Mutating a nanobody against Shewanella denitrificans FabZ

The target was FabZ, the 3-hydroxyacyl-[acyl-carrier-protein] dehydratase of Shewanella denitrificans.

Target sequence: MSNQLNTMDIKEILKYLPHRYPFLLIDRVLDFTRGESLHAIKNVTINEPFFQGHFPVQPVMPGVLILEAMAQATGLLAFKTMSEEPSPNVLYYFAGIDKARFKRVVGPGDQIHFHVKMIKERRGIGVFIGEAYVDGELACSAEIMCARREISK

Starting nanobody, numbered sequentially rather than by an antibody scheme: QVQLQESGGGLVQAGGSLRLSCAASGSDIVYYSFGWYRQAPGKQRELLASISITDYTKYADSVKDRFTISRDNAKNTVYLQINSLKPEDTAVYYCNSGDEFDDDEDGNYWGQGTQVTVSS

Computed backbone of the complex, before any changes:
């Protein structure tokens, strides 16, 4: 019986994801439900380092980086579902992408809303479906697999 | 291939509520998006609400405060809760589905419809 959303600011996100600038692509988690779903955002600005090369004449966020951000969102959901506490010895690796589609160009000034949902888990591999929305329009969808790895050795 | 069967329609007085169901068979709806439409006699089909594979929802402005779409993947069923019904809501209500990962098949699966009749 909670009316409050399960949010994560960047300080909390940094405890779970090992990614750092320029490869950390999630700004905030707006809500999540363990074992089920997570809603996160990325603010895309003109200052993104990838716009230097993609493309010099027109800034367009690479589709593969939209997928990378989506995978980072699935990693956060995996951590919150499978581990109660952040651990420097546990990572969730991007294990696979299936069925990726890109439906809208994303550029500076866009806020991407990632919605990811866990559909099954087996032997430390989570399977997720995900969507990325900008201004209420679907920009990207995919099936994503994350694998849990302990790295204490 | 998914097969869709609507139910829950009927006759109701203005101001009343109904819960429409769309039971799916033949496929797991986890990979499917859904929409609810209605069609009154002599009018075009009107999209009322949609729900994506990640439960992202959209509503037509005419119904956004009165209708709620939801899904229960464990029961392979999609619902439309329709509240504060008006006589102008009288129509056949259809559920529709598409495989979001099949660009050629989005929106191609329809149920038979369920009649909603709202008396004044």
């Amino acid at each position: 019986m909670s009316n409050q959303l399960n949010t994560m600011d960047i300080k909390e996100i940094l405890k779970y994801l090992p990614h750092r600038y320029p490869f950390l692509l999630i700004d905030r988690v707006l809500d999540f439900t363990r074992g089920e779903s997570l809603h996160a955002i990325k603010n895309v600005t003109i200052n993104e380092p990838f716009f230097q090369g993609h493309f010099p004449v027109q800034p367009v966020m690479p589709g593969v980086l939209i997928l990378e951000a989506m995978a980072q969102a699935t990693g956060l959901l995996a951590f919150k579902t499978m581990s109660e506490e952040p651990s420097p010895n546990v990572l969730y690796y991007f294990a696979g992408i299936d069925k990726a589609r890109f439906k809208r160009v994303v550029g500076p000034g866009d806020q991407i809303h990632f919605h990811v949902k866990m559909i099954k888990e087996r032997r430390g591999i989570g399977v997720f479906i995900g969507e990325a929305y900008v201004d209420g329009e679907l920009a990207c969808s995919a099936e994503i697999m994350c694998a849990r790895r302990e790295i204490s050795k | 291939q998914v097969q869709l069967q609507e139910s829950g329609g009927g006759l109701v007085q203005a101001g009343g509520s109904l819960r429409l169901s769309c039971a799916a068979s033949g496929s797991d709806i986890v990979y499917y998006s859904f929409g609810w439409y209605r069609q009154a006699p002599g009018k075009q089909r009107e999209l009322l609400a949609s729900i994506s594979i990640t439960d992202y929802t959209k509503y037509a402005d005419s119904v956004k405060d009165r209708f709620t779409i939801s899904r229960d993947n464990a029961k392979n069923t999609v619902y439309l809760q329709i509240n504060s019904l008006k006589p102008e809501d009288t129509a056949v209500y259809y559920c529709n589905s598409g495989d979001e990962f099949d660009d050629d098949e989005d929106g191609n699966y329809w149920g038979q419809g369920t009649q909603v009749t709202v008396s004044s």

All structures here were computed, and every verdict on binding is a prediction drawn from a modelled interface, with nothing measured.

1. Following Y56E/F101Y, the complex showed severely impaired binding in the prediction. In the starting binder, Tyr56 of CDR2 lay against target His115 and Tyr133. Phe101 of CDR3 rested on target Lys99, Ser141 and Ala142, with its backbone hydrogen bonded to target Arg101. The mutant could not be placed reliably. Trading a ring for a carboxylate may have cost packing, and the hydroxyl added at 101 may have fitted poorly, but the pair could not be separated.

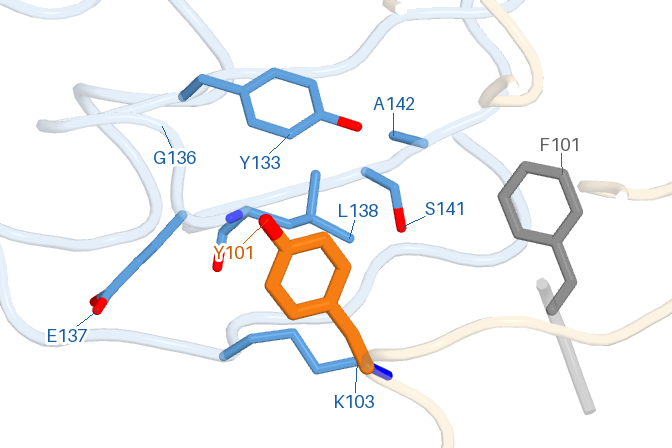
F101Y laid onto the earlier pose near target Lys103, Leu138, Ser141 and Ala142, with the old side chain gray, the new one orange and target residues blue. Only one of the repeated predictions is pictured each time, with dashes for its possible hydrogen bonds; the description keeps to bonds found in a majority of the models.

2. The D102S mutant was expected to bind less avidly than the starting design. Asp102 in CDR3 had no lasting contact with FabZ, yet serine there left the binding mode uncertain. The contacts did not explain this, though an effect on the loop's shape or charge was possible.

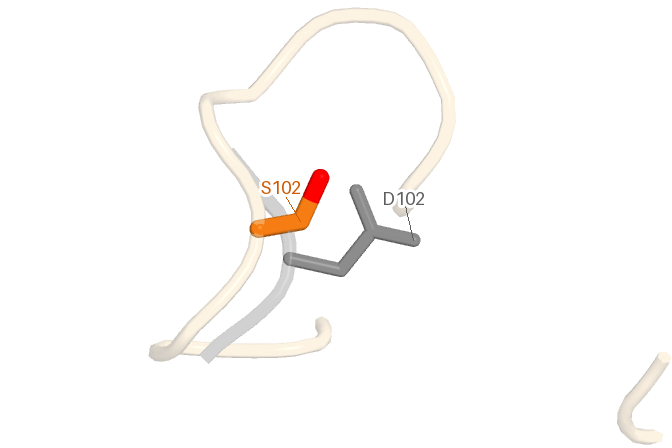
D102S, with no target residue near enough to draw.

3. According to the prediction, Y56F made the binder worse at holding the target. Phenylalanine retained the ring that had met target His115 and Tyr133, but no dependable pose emerged. Only the hydroxyl had been removed, so it apparently contributed something, although it had shown no hydrogen bond to the target.

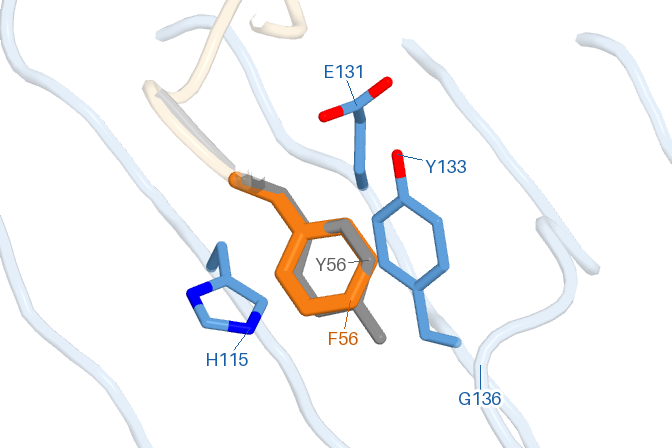
Y56F beside target His115, Glu131, Tyr133 and Gly136.

4. The thing to know about G98R is that it strengthened the modelled interaction. Neither glycine nor arginine at this CDR3 position touched FabZ consistently. Elsewhere, binder Glu100 no longer sat close to the like charge of target Glu131. Arginine may have helped indirectly, by restricting a flexible backbone or offsetting the loop's many acidic residues. G98R was carried forward as the best design so far.

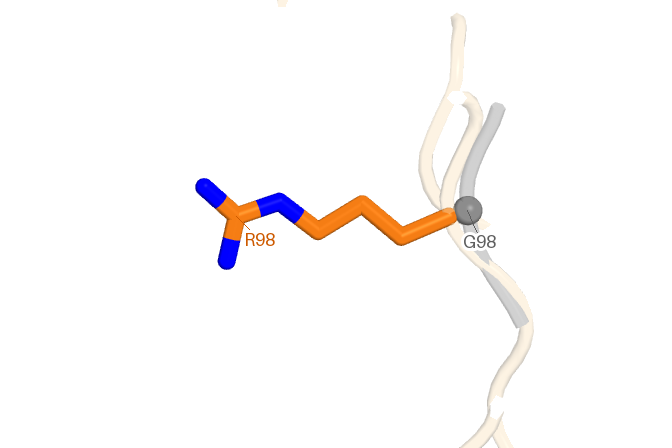
G98R, with no target residue within drawing range.

5. Following I53N, predicted binding fell sharply. Ile53 in CDR2 had packed against target Ile129 and Glu131, and the asparagine mutant found no convincing pose. Asparagine is similar in size but polar. Covering an amide with a hydrocarbon like Ile129 costs it hydrogen bonds to water, which was a likely reason for the drop.

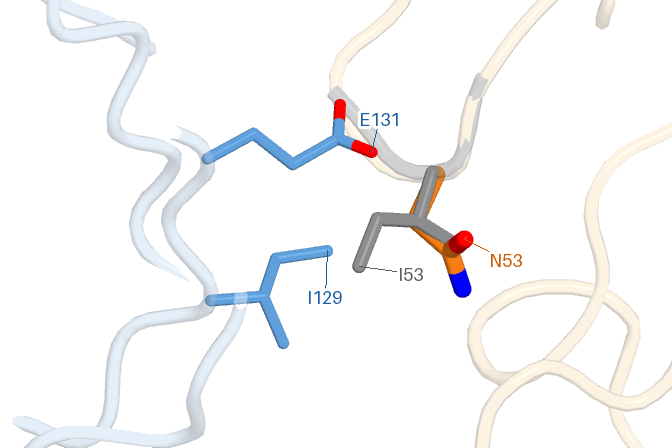
I53N superimposed on the earlier pose, next to target Ile129 and Glu131.

6. The K58Y/F101D mutant was predicted to bind far less avidly than the best design so far. Lys58 in CDR2 had hydrogen bonded to the backbone of target Gly136, while Phe101 covered target Lys99, Ser141 and Ala142. The mutant's placement was too uncertain to give new contacts. Aspartate might look attractive near target Lys99 and Arg101, but it offers little of a ring's packing surface, and tyrosine lacks lysine's flexible, charged tip. Either mutation could have done the damage.

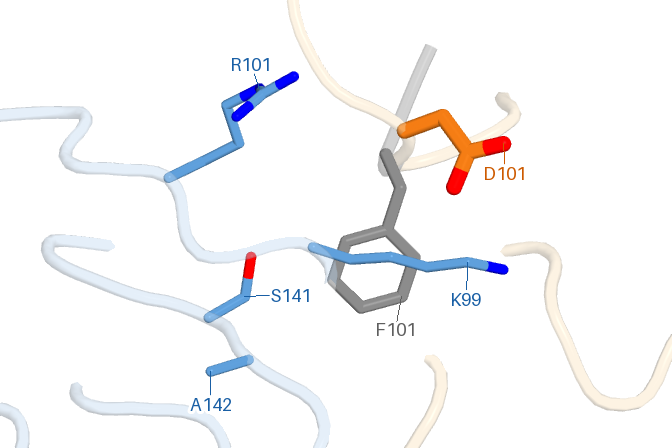
F101D among target Lys99, Arg101, Ser141 and Ala142.

7. In the model, E100Y made the binder worse at holding FabZ. Glu100 in CDR3 had only grazed target Arg101 and Lys103. Tyrosine made a hydrogen bond to target Glu131 and packed against that residue, Leu138 and Ser141. However, the backbone hydrogen bond from neighbouring binder Phe101 to target Arg101 disappeared. Accommodating the ring may have shifted the loop, so a side chain that looked better on its own came at its neighbour's expense.

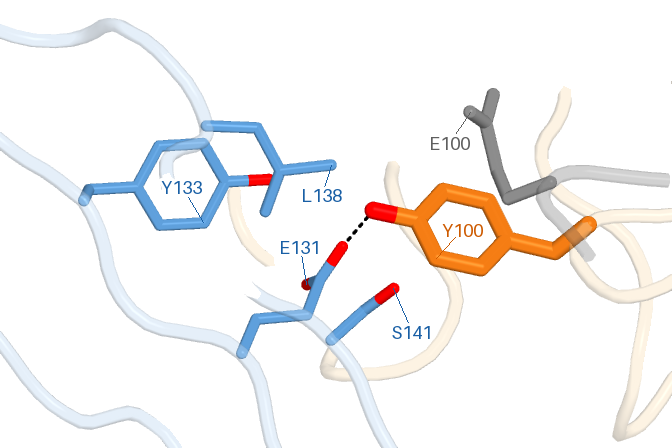
E100Y with target Glu131, Tyr133, Leu138 and Ser141.

8. The main point about I53P/G107L is that it strengthened the predicted interaction. Where Ile53 had packed on target Ile129 and Glu131, proline only brushed those residues and Lys117. Position 107 in CDR3 made no steady contact as either glycine or leucine, while binder Phe101 picked up packing against target Ile129. Introducing proline and replacing glycine both limit backbone freedom, so the loops may have been better arranged for binding. Neither mutation could take the credit alone, and both joined G98R in the best design so far.

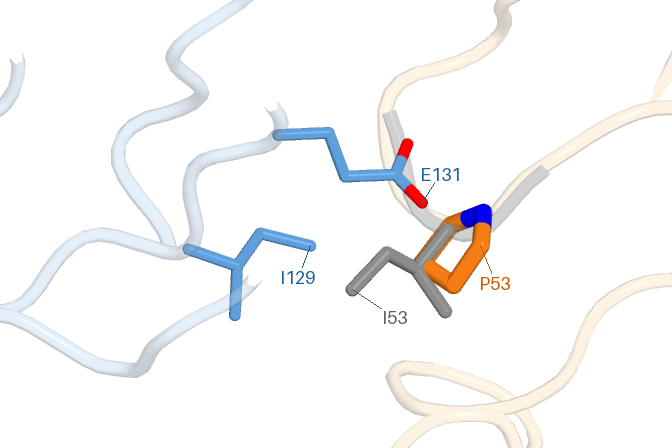
I53P facing target Ile129 and Glu131.

9. Following P53Q, the modelled complex showed greatly impaired binding. Glutamine did pack on target Ile129, which proline had only skimmed. But binder Tyr31 lost its packing against target Glu143, and binder Thr54 lost a backbone hydrogen bond to target Glu131. Together with I53N, this suggested that a polar amide suited the spot poorly, even when it reached the surface.

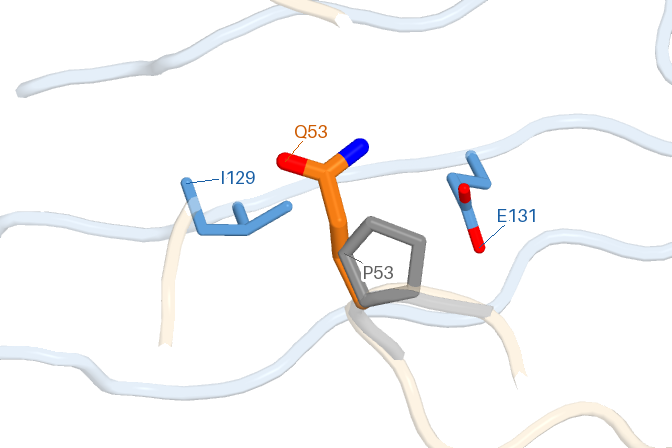
P53Q alongside target Ile129 and Glu131.

10. The Y31I/R98I mutant was expected to bind much less avidly than the best design so far. Tyr31 in CDR1 had lain against target Lys99, Ile129 and Glu143 and hydrogen bonded to Glu143. Binder Arg98 had by then come near target Lys103, a like charge. No trustworthy pose was obtained, so any relief of that repulsion was evidently not enough. Isoleucine cannot supply tyrosine's reach or hydrogen bond, but the mutant also gave up the arginine that had helped earlier, leaving the blame unresolved.

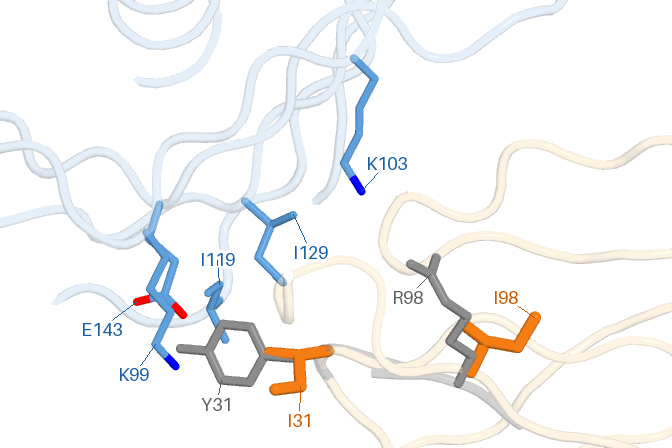
Y31I/R98I with target Lys99, Lys103, Ile119, Ile129 and Glu143.

11. By the prediction, S33V made the binder better at holding the target. Neither residue at this CDR1 position made lasting contact with FabZ, but others shifted. Binder Pro53 settled onto target Ile129, and binder Thr54 added packing on target Lys117 while giving up its backbone hydrogen bond to Glu131. Binder Glu100 lost a salt bridge it had formed with target Lys103 and moved back near target Glu131. Valine may have supported CDR2 from within the nanobody, with snugger packing outweighing the less favorable polar contacts. S33V was added to the best design so far.

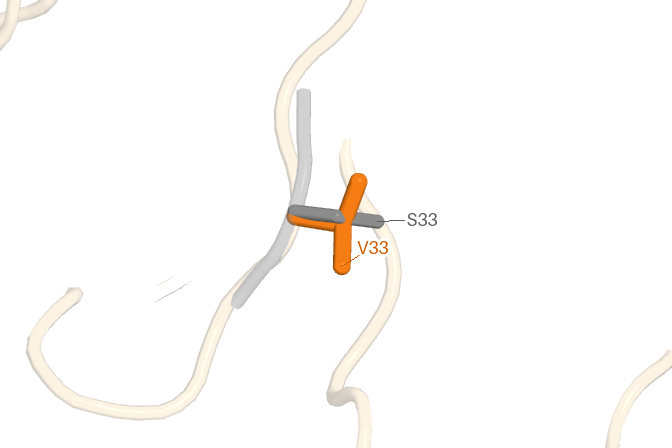
S33V, with no target residue close enough to appear.

12. What stood out about T54Y/F101Q is that it greatly weakened the computed interaction. Thr54 in CDR2 had nestled among target His115, Lys117, Ile129, Gly130 and Glu131, hydrogen bonding to Glu131. The mutant could not be positioned with any confidence. Tyrosine was probably too large for so close a fit against the strands, though glutamine also removed the Phe101 ring from target Lys99, Ser141 and Ala142 and could have contributed.

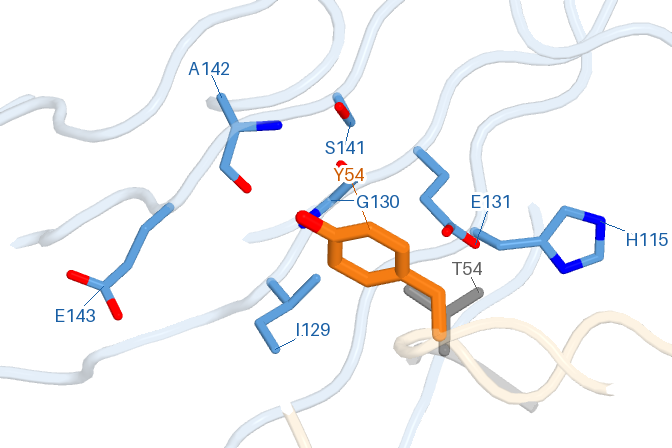
T54Y overlaid on the earlier pose, with target His115, Ile129, Gly130 and Glu131 among the residues drawn.

13. Following P53Y/T54R, predicted binding was badly impaired. Two compact CDR2 residues, Pro53 on target Ile129 and Thr54 beside it, became bulky ones, and no reliable pose remained. Arginine could in principle pair with target Glu131, but it would also bring positive charge toward target Lys117. Crowding seemed a plausible cause, with neither mutation tested alone.

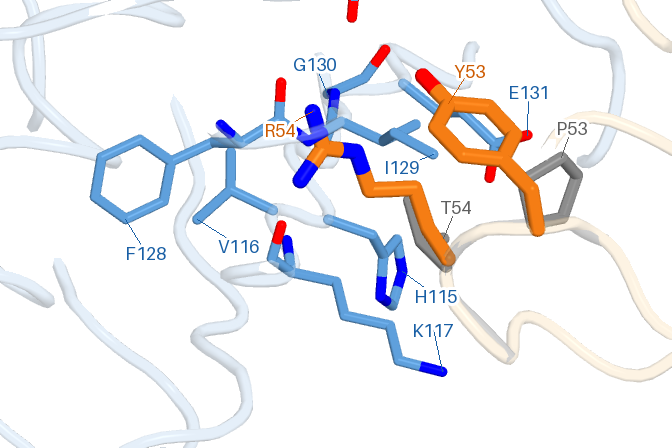
P53Y/T54R laid onto the earlier pose near target His115, Lys117, Ile129, Gly130 and Glu131.

14. The S52H/Y56V mutant was modelled as binding far less avidly than the best design so far. Ser52 in CDR2 had hydrogen bonded to target Glu131, and Tyr56 had covered target His115 and Tyr133. The mutant's position on FabZ was unresolved. Histidine needs more room than serine to make such a bond, and valine is much shorter than tyrosine, so either could have spoiled the fit.

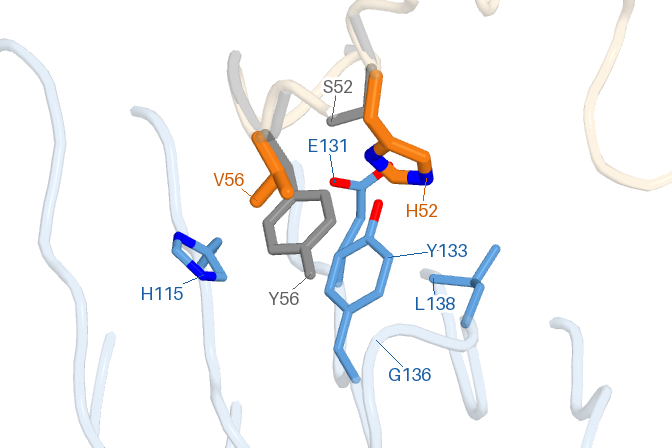
S52H/Y56V with target His115, Glu131, Tyr133, Gly136 and Leu138.

15. According to the model, Y56I made the binder worse at holding FabZ. Isoleucine still packed against target His115 and Tyr133, and binder Thr54 regained its backbone hydrogen bond to target Glu131. However, Pro53 lost its packing on target Ile129 and Thr54 its packing on target Lys117, both gained with S33V. Along with Y56F, this suggested that hydrophobic contact alone was not enough at 56, and that tyrosine helped seat the whole loop.

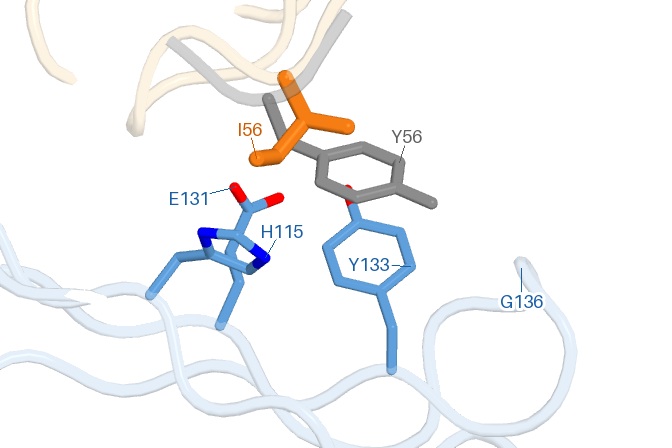
Y56I next to target His115, Glu131, Tyr133 and Gly136.

16. The thing to know about V30I is that it left the predicted interaction essentially alone. Both valine and isoleucine at this CDR1 position rested on target Ile119. The extra carbon was tolerated but found no new partner, and Val30 was retained.

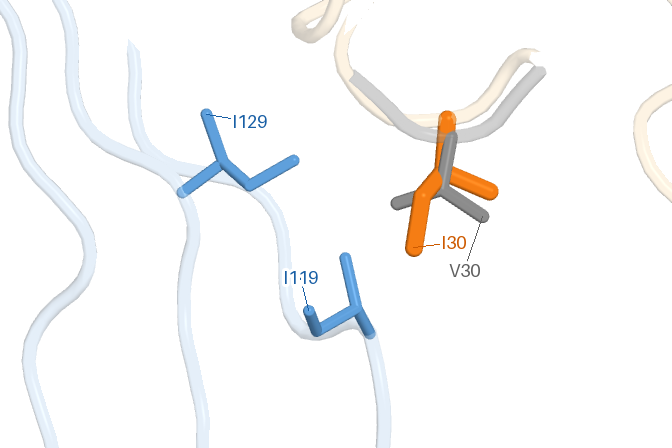
V30I near target Ile119 and Ile129.

The best design overall came from mutant 11 and carried S33V/I53P/G98R/G107L. It was predicted to bind far better than the starting nanobody, with moderate confidence in the modelled interface.

Final sequence: QVQLQESGGGLVQAGGSLRLSCAASGSDIVYYVFGWYRQAPGKQRELLASISPTDYTKYADSVKDRFTISRDNAKNTVYLQINSLKPEDTAVYYCNSRDEFDDDEDLNYWGQGTQVTVSS

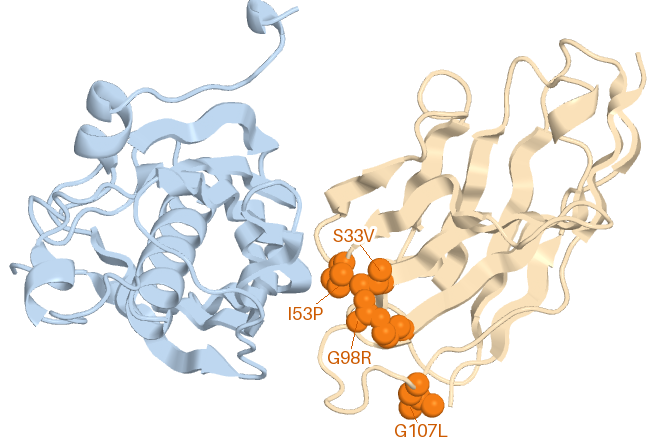
The whole final complex, with FabZ pale blue, the nanobody pale orange and the side chains that differ from the start as orange spheres.

For this face of FabZ, the predictions favored a compact CDR2 lying close against the strands around target Ile129 and Glu131. That meant a small nonpolar residue at binder position 53, with proline in the best design, and the short hydroxyl side chains of Ser52 and Thr54 bonding to Glu131. Binder Asp55 paired with target Lys117, Tyr56 covered target His115 and Tyr133, and Lys58 reached the target's Gly136 backbone. In CDR1, valine or isoleucine at 30 suited target Ile119, and Tyr31 bonded to target Glu143. In CDR3, Phe101 lay over target Lys99, Ser141 and Ala142, while Asp103 and Glu105 formed salt bridges with target Arg101 and Lys103, respectively. The case for keeping 31, 52, 54, 58 and 101 rested on their contacts and on double mutants, and 55, 103 and 105 were never varied.

The predictions argued against amides at binder position 53, phenylalanine or isoleucine at 56, tyrosine at 100, serine at 102 and, less certainly, bulky residues at 52 to 54. They favored keeping the direct contacts and tuning the residues behind them, since every improved mutant changed a position with no steady target contact, namely 98, 33 or, together with I53P, 107.